Questions and answers on a minibinder for a flavin reductase like domain-containing protein

Target, flavin reductase like domain-containing protein (Pseudomonadota): MSWIDQHPDMAGAFDAVATARTVEAQPFREAMSRLGAAVHVITTDGPSGKTGFTATAVCSVSDAPPTLLVCLNRGASSGPVLRGNCVFCVNTLRAGDEIVADTFAGRTQVAREARFDTGQWSKLSTGSPALMSAVVALDCRVTEVKAVASHDIYFGVVEAIHFGPPGAALVYHDRAYKQV
Starting binder: VDFEDTEEFAEAYEVAEEYVREHLEEMKSKSAEDFAESVMQAIFDELFIYFLNYDDEYEDIKKLALQVVRAAKKQ

Here is the predicted structure of the unmutated complex.
């Protein structure tokens, strides 16, 4: 049950905000490019197949229970696969993994079925591919999916963690890969 | 659903057209194929990091970029 279903007196306020004037998309994208964000590859494997995609829209939600969210563009071909499997692994990339990030973002000529040849992958709890070089790999089970504007938000409880070797993390800032 | 019928296609198409308008001299000095690579990079850079989890569009984006560039070269 959504927050708005539990607070019906707030429904009109949300409708008013949804129709309010907003900034244009271009300045919003510029603003987001300045945030500096960790780069992840989100992977899934299960009854609907194996796939993955590069994302920056990952957020910790709670530690009781350990829960995170991932946002995925509704038009992405990974969506039906992720929804069908209901499991995913968040692989936070390390400096030096730029080619992994680009490959799973569709920026290289690597065919979809060959993308997992980029990097060394294992499995933890859910069967979703876990990147052994990742800063961390957070293996999750979906608990809720919420459609918001152009994206779906996938909430998942964290079932297992792989901690990778020491090293700098990969970030995307100012439209470029950087490390911290 | 065909990529050409998606909202993602429409958004990428607008980015491509805007890039072409902003870089006409570069377009005129390069082949359609060479300039389309610049257009592809602009699409990826504009859309990739914020809203983009386009996980399999290299060839579709290449086709889109070529389409826009070839239309623009015809004037």
């Amino acid at each position: 049950m959504s927050w708005i279903d539990q607070h019906p007196d707030m429904a009109g306020a949300f409708d008013a905000v949804a129709t309010a004037r907003t900034v244009e998309a271009q300045p919003f994208r510029e603003a987001m490019s300045r945030l500096g964000a960790a780069v992840h590859v989100i992977t899934t494997d299960g009854p609907s197949g194996k796939t993955g995609f590069t994302a920056t829209a990952v957020c910790s939600v709670s530690d009781a229970p350990p829960t995170l969210l991932v946002c995925l563009n509704r038009g992405a071909s990974s969506g039906p696969v992720l929804r069908g499997n209901c499991v995913f692994c968040v692989n936070t990339l390390r400096a030096g993994d730029e080619i992994v990030a680009d490959t799973f973002a569709g920026r290289t000529q690597v065919a979809r079925e060959a993308r997992f040849d980029t990097g060394q992958w294992s499995k933890l709890s859910t069967g979703s591919p876990a990147l052994m070089s990742a800063v961390v790999a957070l293996d999750c089970r979906v608990t809720e999916v919420k459609a918001v504007a152009s994206h779906d938000i996938y909430f998942g409880v964290v079932e297992a963690i792989h901690f990778g070797p020491p090293g700098a993390a990969l970030v995307y800032h100012d439209r470029a890969y950087k490390q911290v | 659903v065909d990529f050409e019928d998606t909202e993602e296609f429409a958004e990428a198409y607008e980015v491509a057209e805007e890039y072409v308008r902003e870089h006409l001299e570069e377009m005129k000095s390069k082949s359609a194929e060479d300039f389309a690579e610049s257009v592809m990079q602009a699409i990826f850079d504009e859309l990739f990091i914020y809203f983009l989890n386009y996980d399999d569009e290299y060839e579709d984006i290449k086709k889109l970029a070529l389409q826009v560039v070839r239309a623009a070269k015809k004037q």
Whether a swap helps or hurts binding is computed here, from how a structure prediction model rates the modelled interface, and nothing has been measured.

1. Q: Position 47 sits in the binder's helix 3, and the starting design is the running best. Judge the L47A variant: does predicted binding to the target drop?
A: Yes, it is predicted to drop. In the running best, L47 lies against the target's R29. The model finds no reliable placement for A47, so the new contacts can't be read. A likely reason is size: alanine offers much less greasy surface to cover the long carbon chain of an arginine. L47 stays.

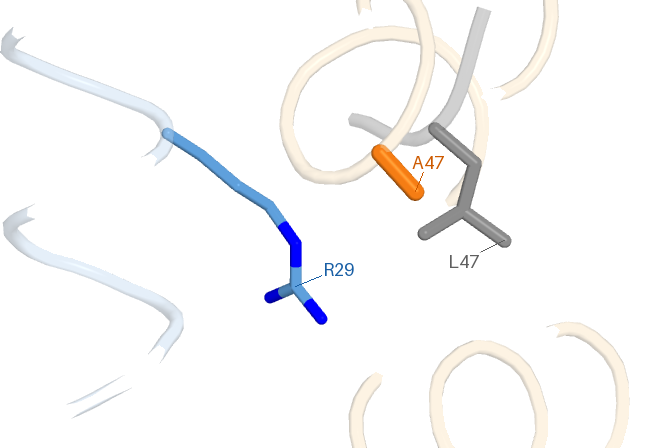
L47A beside the target's R29, with the old side chain in gray, the new one in orange and the target's residues in blue. Each close-up shows one of several predicted models, with close polar atoms joined by dashes; only those that persist from model to model count as bonds in the text.

2. Q: Just past helix 3, a loop begins at position 49. Predict the consequence of I49S for target engagement.
A: Probably no change in engagement. I49 rests on the target's aromatic Y172, while S49 sits against S33 instead. Serine gives up most of isoleucine's greasy surface, but it is small and polar, like its new neighbor, and that may offset the loss. With nothing gained overall, the running best keeps I49.

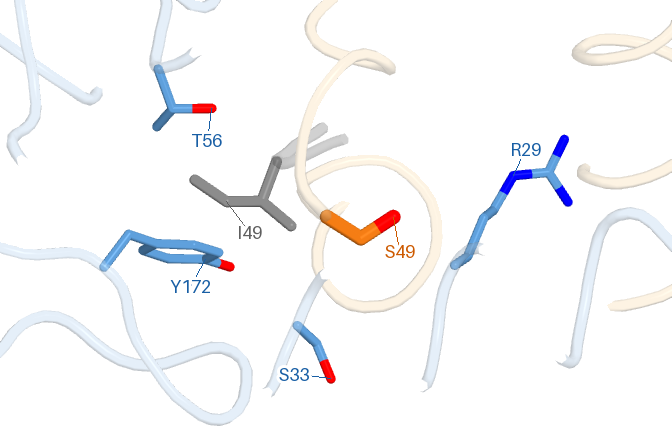
I49S, with R29, S33, T56 and Y172 of the target.

3. Q: Further along the loop, two aspartates stand side by side, D55 and D56. Is D56Y a predicted upgrade?
A: Yes, a predicted upgrade, although a charge is given away. D56 hydrogen-bonds to the target's S77 and forms a salt bridge with R112. Y56 has neither contact; its backbone hydrogen-bonds to R115 instead. Meanwhile the unchanged D55 adds a salt bridge with R115. One inference is that a single acid at 55 can serve this arginine pair, so the second is dispensable. Y56 is carried forward.

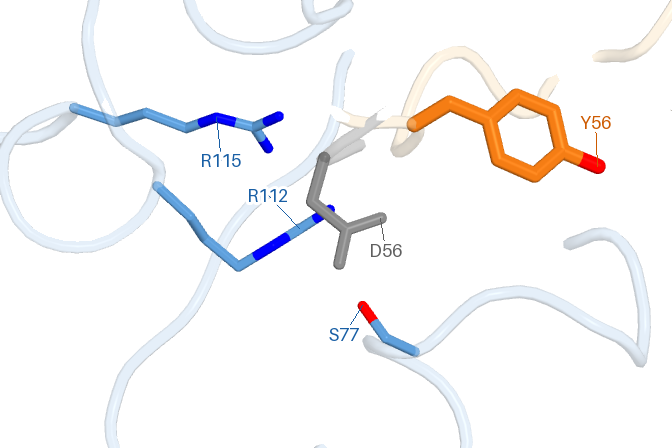
D56Y, with S77, R112 and R115 of the target.

4. Q: Now two swaps arrive together in helix 1, E8M and E11D. When comparing with the running best, could you kindly tell me if this version has improved predicted binding to the target?
A: Yes, predicted binding has improved. E8 makes a hydrogen bond to the target's N73, whereas M8 lies across N73, G75 and A76. E11 only grazes A25 and R29, whereas the shorter D11 forms a salt bridge with R29. In the loop, the binder's N53 also picks up contacts with A57 and C71. Methionine's flexible, greasy chain plausibly suits the small residues G75 and A76, but the two swaps were never separated, so neither can claim the gain. Both join the running best.

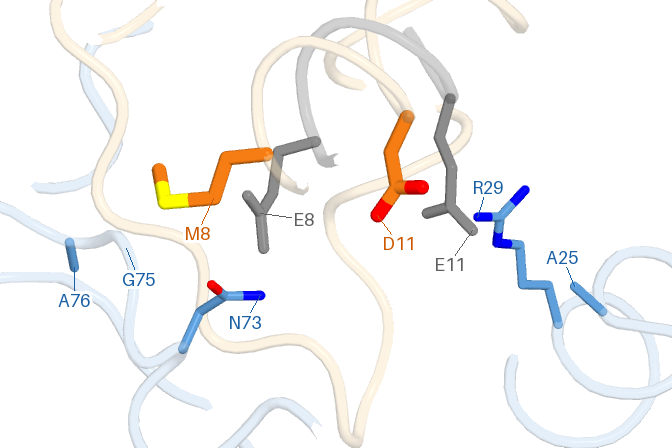
E8M and E11D, with A25, R29, N73, G75 and A76 of the target.

5. Q: Back to the loop, where leucine gives way to the smallest residue of all. After L52G, is the binder predicted to bind the target more or less avidly?
A: More avidly, it seems, by the model's estimate. The only contact L52 makes is through its backbone, a hydrogen bond to the target's H151. G52 pairs backbone to backbone with A55 instead, and the neighboring F51 lets go of R29. Since leucine's side chain has no listed contact of its own, there is little to lose by removing it, and glycine's small size may let the loop sit better. G52 is carried forward.

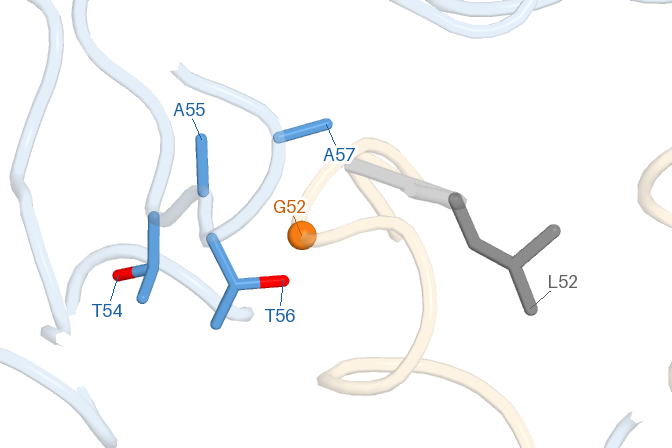
L52G, with T54, A55, T56 and A57 of the target.

6. Q: Two residues on is a tyrosine. Judge the Y54S variant: does predicted binding to the target drop?
A: No, it is predicted to hold steady. Y54 hardly meets the target, just brushing N73. S54 looks busier: its side chain hydrogen-bonds to the backbone of T54, and it touches T54 and A105. Elsewhere the exchange cuts both ways. The backbones of F51 and Y56 gain hydrogen bonds to H151 and A105, while Y50 loses R29 and N53 loses C71. These gains and losses may roughly cancel. The running best keeps Y54.

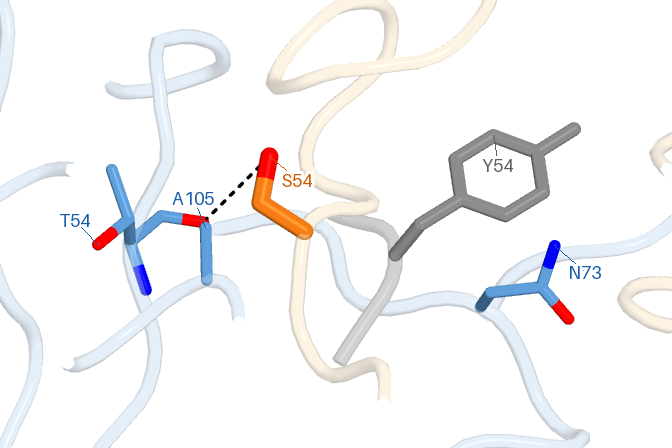
Y54S, with T54, N73 and A105 of the target.

7. Q: Next comes an aromatic residue in the same loop. Predict the consequence of F51L for target engagement.
A: Probably no change in engagement. F51 lies against the target's F28 and pairs backbone to backbone with A57. L51 loses both and only skims H151, while N53 gains a contact with the target's F53. On contacts alone one might expect a loss, and they don't fully explain the level result. Leucine is at least still greasy, so the character of the position is kept. F51 stays.

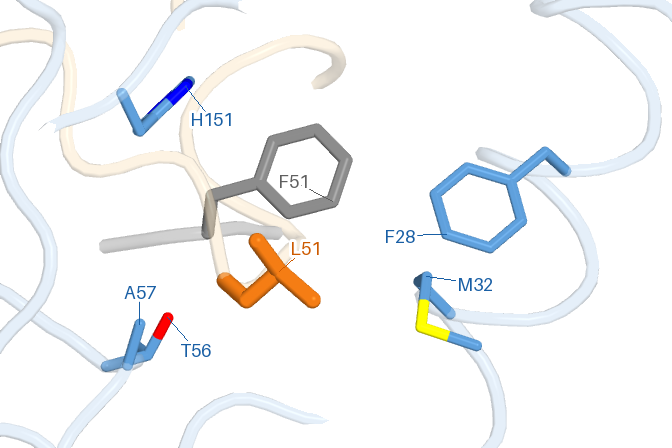
F51L, with F28, M32, T56, A57 and H151 of the target.

8. Q: The glycine at 52 is now part of the running best. Is G52E a predicted upgrade?
A: No, a predicted downgrade. G52 pairs backbone to backbone with the target's A55. E52 loses that pairing, and its backbone hydrogen-bonds to H151, as L52's did. The binder's E46 gains a salt bridge with R29, yet the prediction still worsens. The new side chain brings bulk and a negative charge but has no listed partner, which probably counts against it. G52 stays.

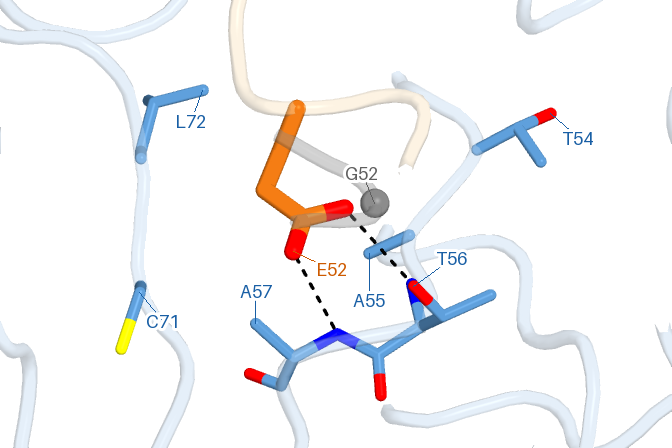
G52E, with T54, A55, T56, A57, C71 and L72 of the target.

9. Q: Two positions change at once, one in helix 3 and one at the start of helix 4. When comparing with the running best, could you kindly tell me if the D45E, Y58L version has improved predicted binding to the target?
A: No, predicted binding has declined. D45 forms a salt bridge with the target's R107, and its backbone hydrogen-bonds to Y172; E45 keeps only the second. Y58 lies along R107, T108 and Q109, hydrogen-bonds to Q109 and pairs by backbone with G106; L58 keeps only the touch on Q109. L47 and D55 each lose a contact too. Leucine has neither tyrosine's hydroxyl nor its ring, a plausible part of the loss, but the blame can't be divided between the swaps. Both are dropped.

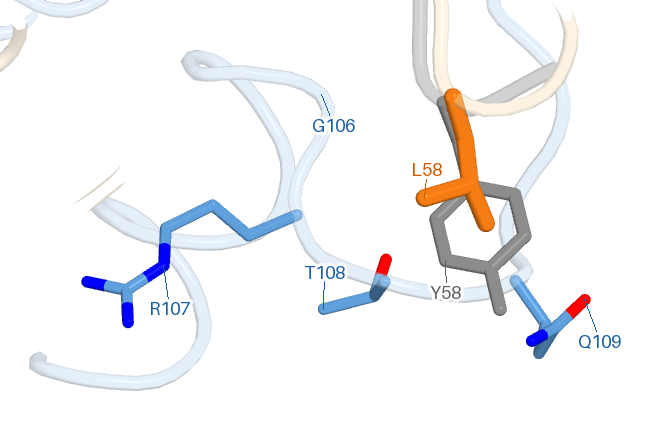
Y58L, with G106, R107, T108 and Q109 of the target.

10. Q: Consider a small residue in helix 3 that becomes a large, positively charged one. After A42R, is the binder predicted to bind the target more or less avidly?
A: Apparently neither; predicted binding looks unchanged. Neither A42 nor R42 has a steady contact with the target. The simplest inference is that a side chain that doesn't reach the target has little say in holding it, even when its size and charge change this much. A42 stays.

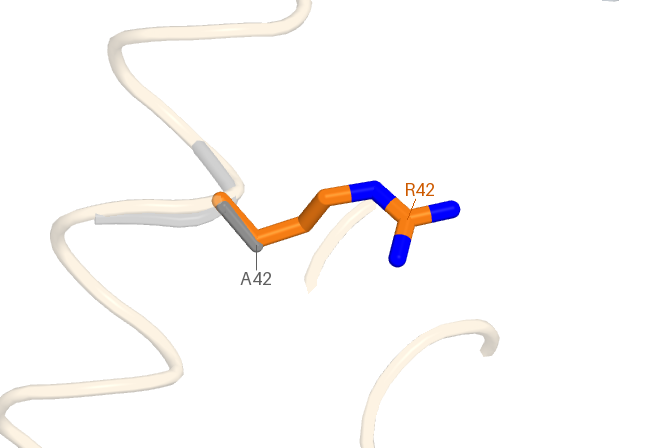
A42R, where no target residue lies close enough to be drawn.

11. Q: Two of the binder's aspartates change together, one in helix 3 and one in the loop. Judge the D45Y, D55E variant: does predicted binding to the target drop?
A: Yes, it is predicted to drop, and by a large margin. Y45 loses D45's salt bridge with R107 and its backbone bond to Y172, and rests on R175. E55 looks well connected, keeping its salt bridges with R112 and R115 and its bonds to S78, and adding T51 and S77. Around them, M8 and N53 lose their contacts with N73, and Y58 loses its backbone pairing with G106. Trading an acid for a neutral ring beside arginines is a plausible cost, but the two swaps come as a pair and the share of each is unknown. Both aspartates stay.

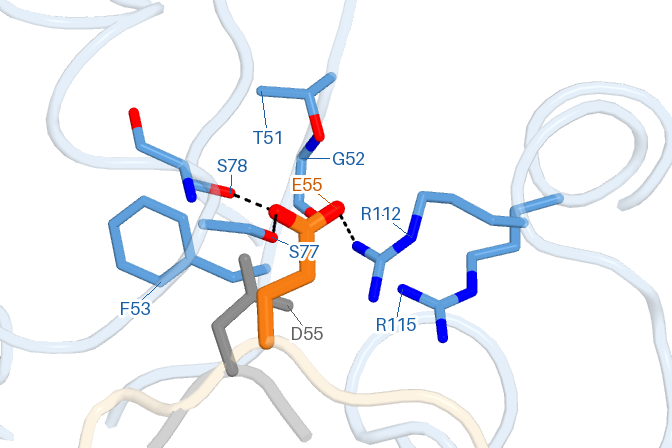
D55E, with T51, G52, F53, S77, S78, R112 and R115 of the target.

12. Q: F51L returns, this time with a swap in helix 3. Predict the consequence of F44E, F51L for target engagement.
A: Probably much weaker engagement. F44 lies on the target's G106 and R107, while E44 scarcely meets R107. Q41 and D45 lose their own bonds to R107 as well, though F48 gains a contact there. L51 keeps the backbone pairing with A57 but leaves F28. Because F51L alone was predicted neutral on this same running best, suspicion falls on F44E, or on the combination. Opposite charges might be expected to attract here, yet losing the broad aromatic ring seems to cost more. Neither swap is kept.

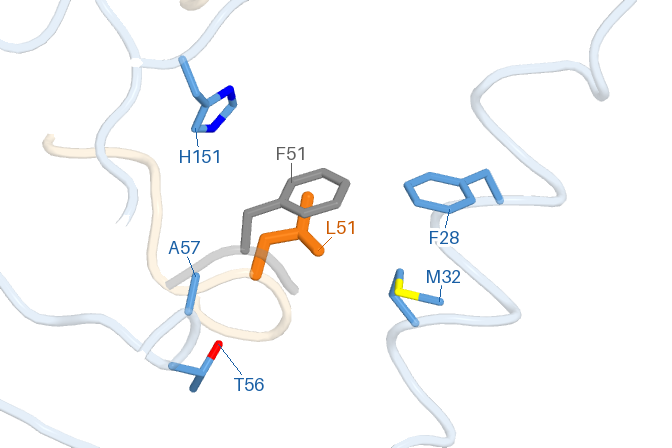
F51L, with F28, M32, T56, A57 and H151 of the target.

13. Q: One helical turn further on is another phenylalanine. Is F48I a predicted upgrade?
A: No, more of a sidegrade, as predicted. F48 lies on the target's T54 and A105, and I48 lies on Y172 instead. N53 loses its backbone pairing with N73. Isoleucine is smaller and has no ring but is still greasy, which may be enough at this spot. F48 stays.

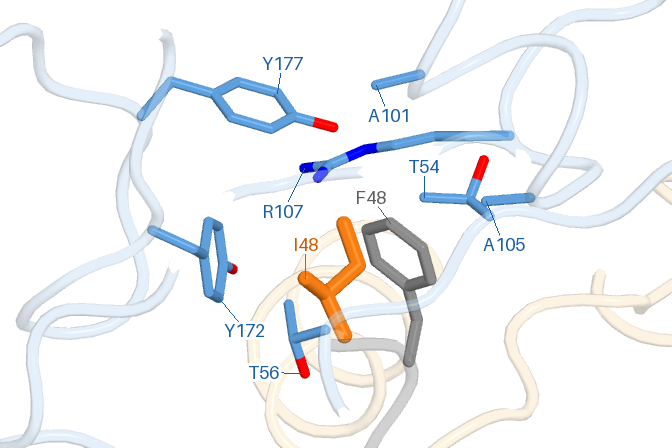
F48I, with T54, T56, A101, A105, R107, Y172 and Y177 of the target.

14. Q: Three swaps come together, one in helix 1 and two in helix 3. When comparing with the running best, could you kindly tell me if the V15D, F44Y, D45T version has improved predicted binding to the target?
A: No, predicted binding has declined. V15 and D15 both sit at the fringe, one grazing R29 and the other Q26. Y44 keeps F44's contacts with G106 and R107 and adds a hydrogen bond to the backbone of G106. T45 keeps the backbone bond to Y172 and touches R175, but loses the salt bridge with R107. E46 and L47 also come away from R29. Losing the charge at 45 is a reasonable suspect, though three swaps together prove nothing about any one. All three are dropped.

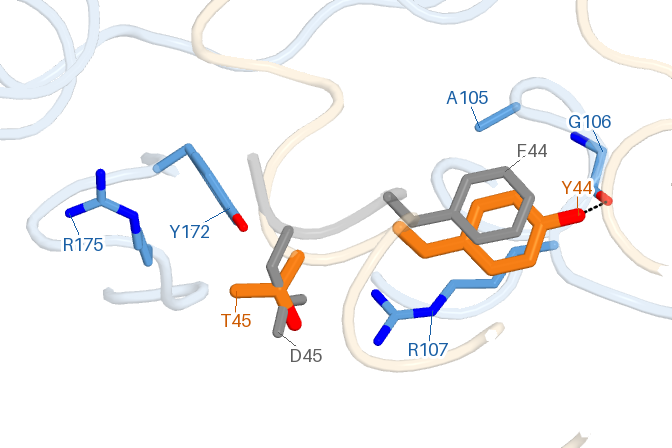
F44Y and D45T, with A105, G106, R107, Y172 and R175 of the target.

15. Q: Again three swaps, one in helix 1 and two in the loop. After D11P, Y50A, N53S, is the binder predicted to bind the target more or less avidly?
A: More avidly, it seems, by the model's estimate. D11 was only grazing R29, and P11 touches nothing steadily. A50 still meets R29 and M32, as Y50 did, but without the backbone bond to T56. S53 keeps N53's side-chain bond to the backbone of C71 and moves onto F53 and A55. Elsewhere, E7 gains a salt bridge with R74 and E18 gains one with R29, while D45 loses its own with R107. E18 may be taking over the acid's role near R29, but the gain belongs to the trio as a whole. All three are carried forward.

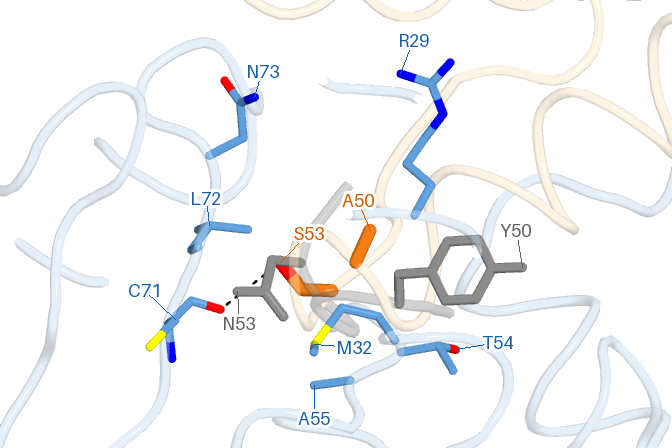
N53S and Y50A, with R29, M32, T54, A55, C71, L72 and N73 of the target.

16. Q: Two swaps seen earlier now come as a pair on the updated running best. Judge the A42R, Y54S variant: does predicted binding to the target drop?
A: No, it is predicted to hold steady. R42 again reaches nothing. S54 keeps Y54's backbone pairing with T54 and its touch on A105, and adds a side-chain bond to the backbone of A105. D45 regains its salt bridge with R107, while I49 loses L35 and S53 loses C71. Each swap was predicted neutral alone, and the pair is too, which fits two positions that carry little of the interface. Neither is kept.

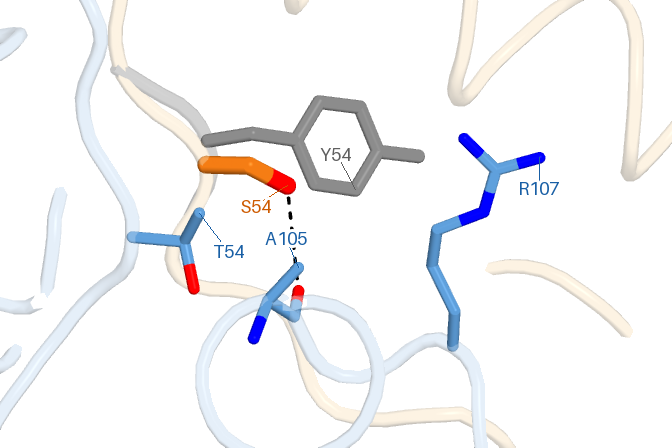
Y54S, with T54, A105 and R107 of the target.

The best design overall is therefore the running best from step 15, which is predicted to bind far better than the starting design. It carries E8M, D11P, Y50A, L52G, N53S and D56Y.
Final binder: VDFEDTEMFAPAYEVAEEYVREHLEEMKSKSAEDFAESVMQAIFDELFIAFGSYDYEYEDIKKLALQVVRAAKKQ

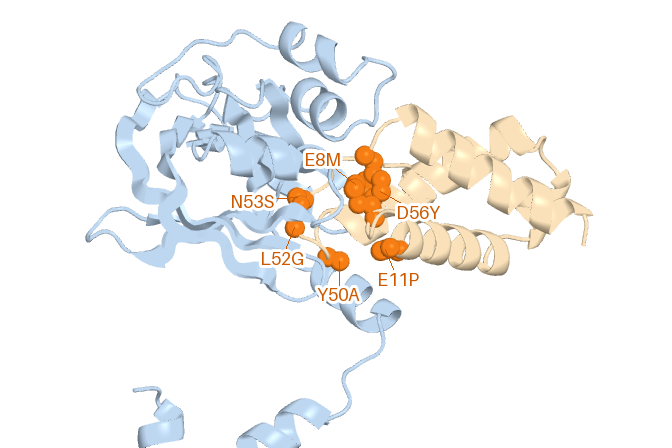
The whole final complex, with the target in pale blue, the binder in pale orange and the side chains that differ from the start as orange spheres.

Q: What, then, does this target want from a binder?
A: The predictions favor greasy and aromatic side chains along helix 3, with acids placed to meet the target's arginines. At 47, leucine is favored over alanine. At 44, an aromatic ring looks important, since glutamate came with a large predicted loss; tyrosine was tried only alongside other swaps, so it remains open. At 45, every replacement of aspartate came with a predicted loss, but always in company, and the final design does without the salt bridge to R107. Keeping D45 is the cautious choice.

In the loop, the predictions favor glycine at 52, where both leucine and glutamate fared worse. They favor keeping D55, which faces R112, R115 and S78, though its swap to glutamate was never tested alone. Tyrosine is favored over aspartate at 56. Y58 is worth keeping for its contacts with R107, T108 and Q109, with the same doubt about a paired swap. Methionine at 8, alanine at 50 and serine at 53 belong to improved combinations, so their separate worth is unknown.

Other positions look forgiving: I49S, F51L, F48I, Y54S and A42R all left the prediction about level. What the predictions advise against is trimming L47, putting a charge in place of F44, or placing a bulky side chain at 52.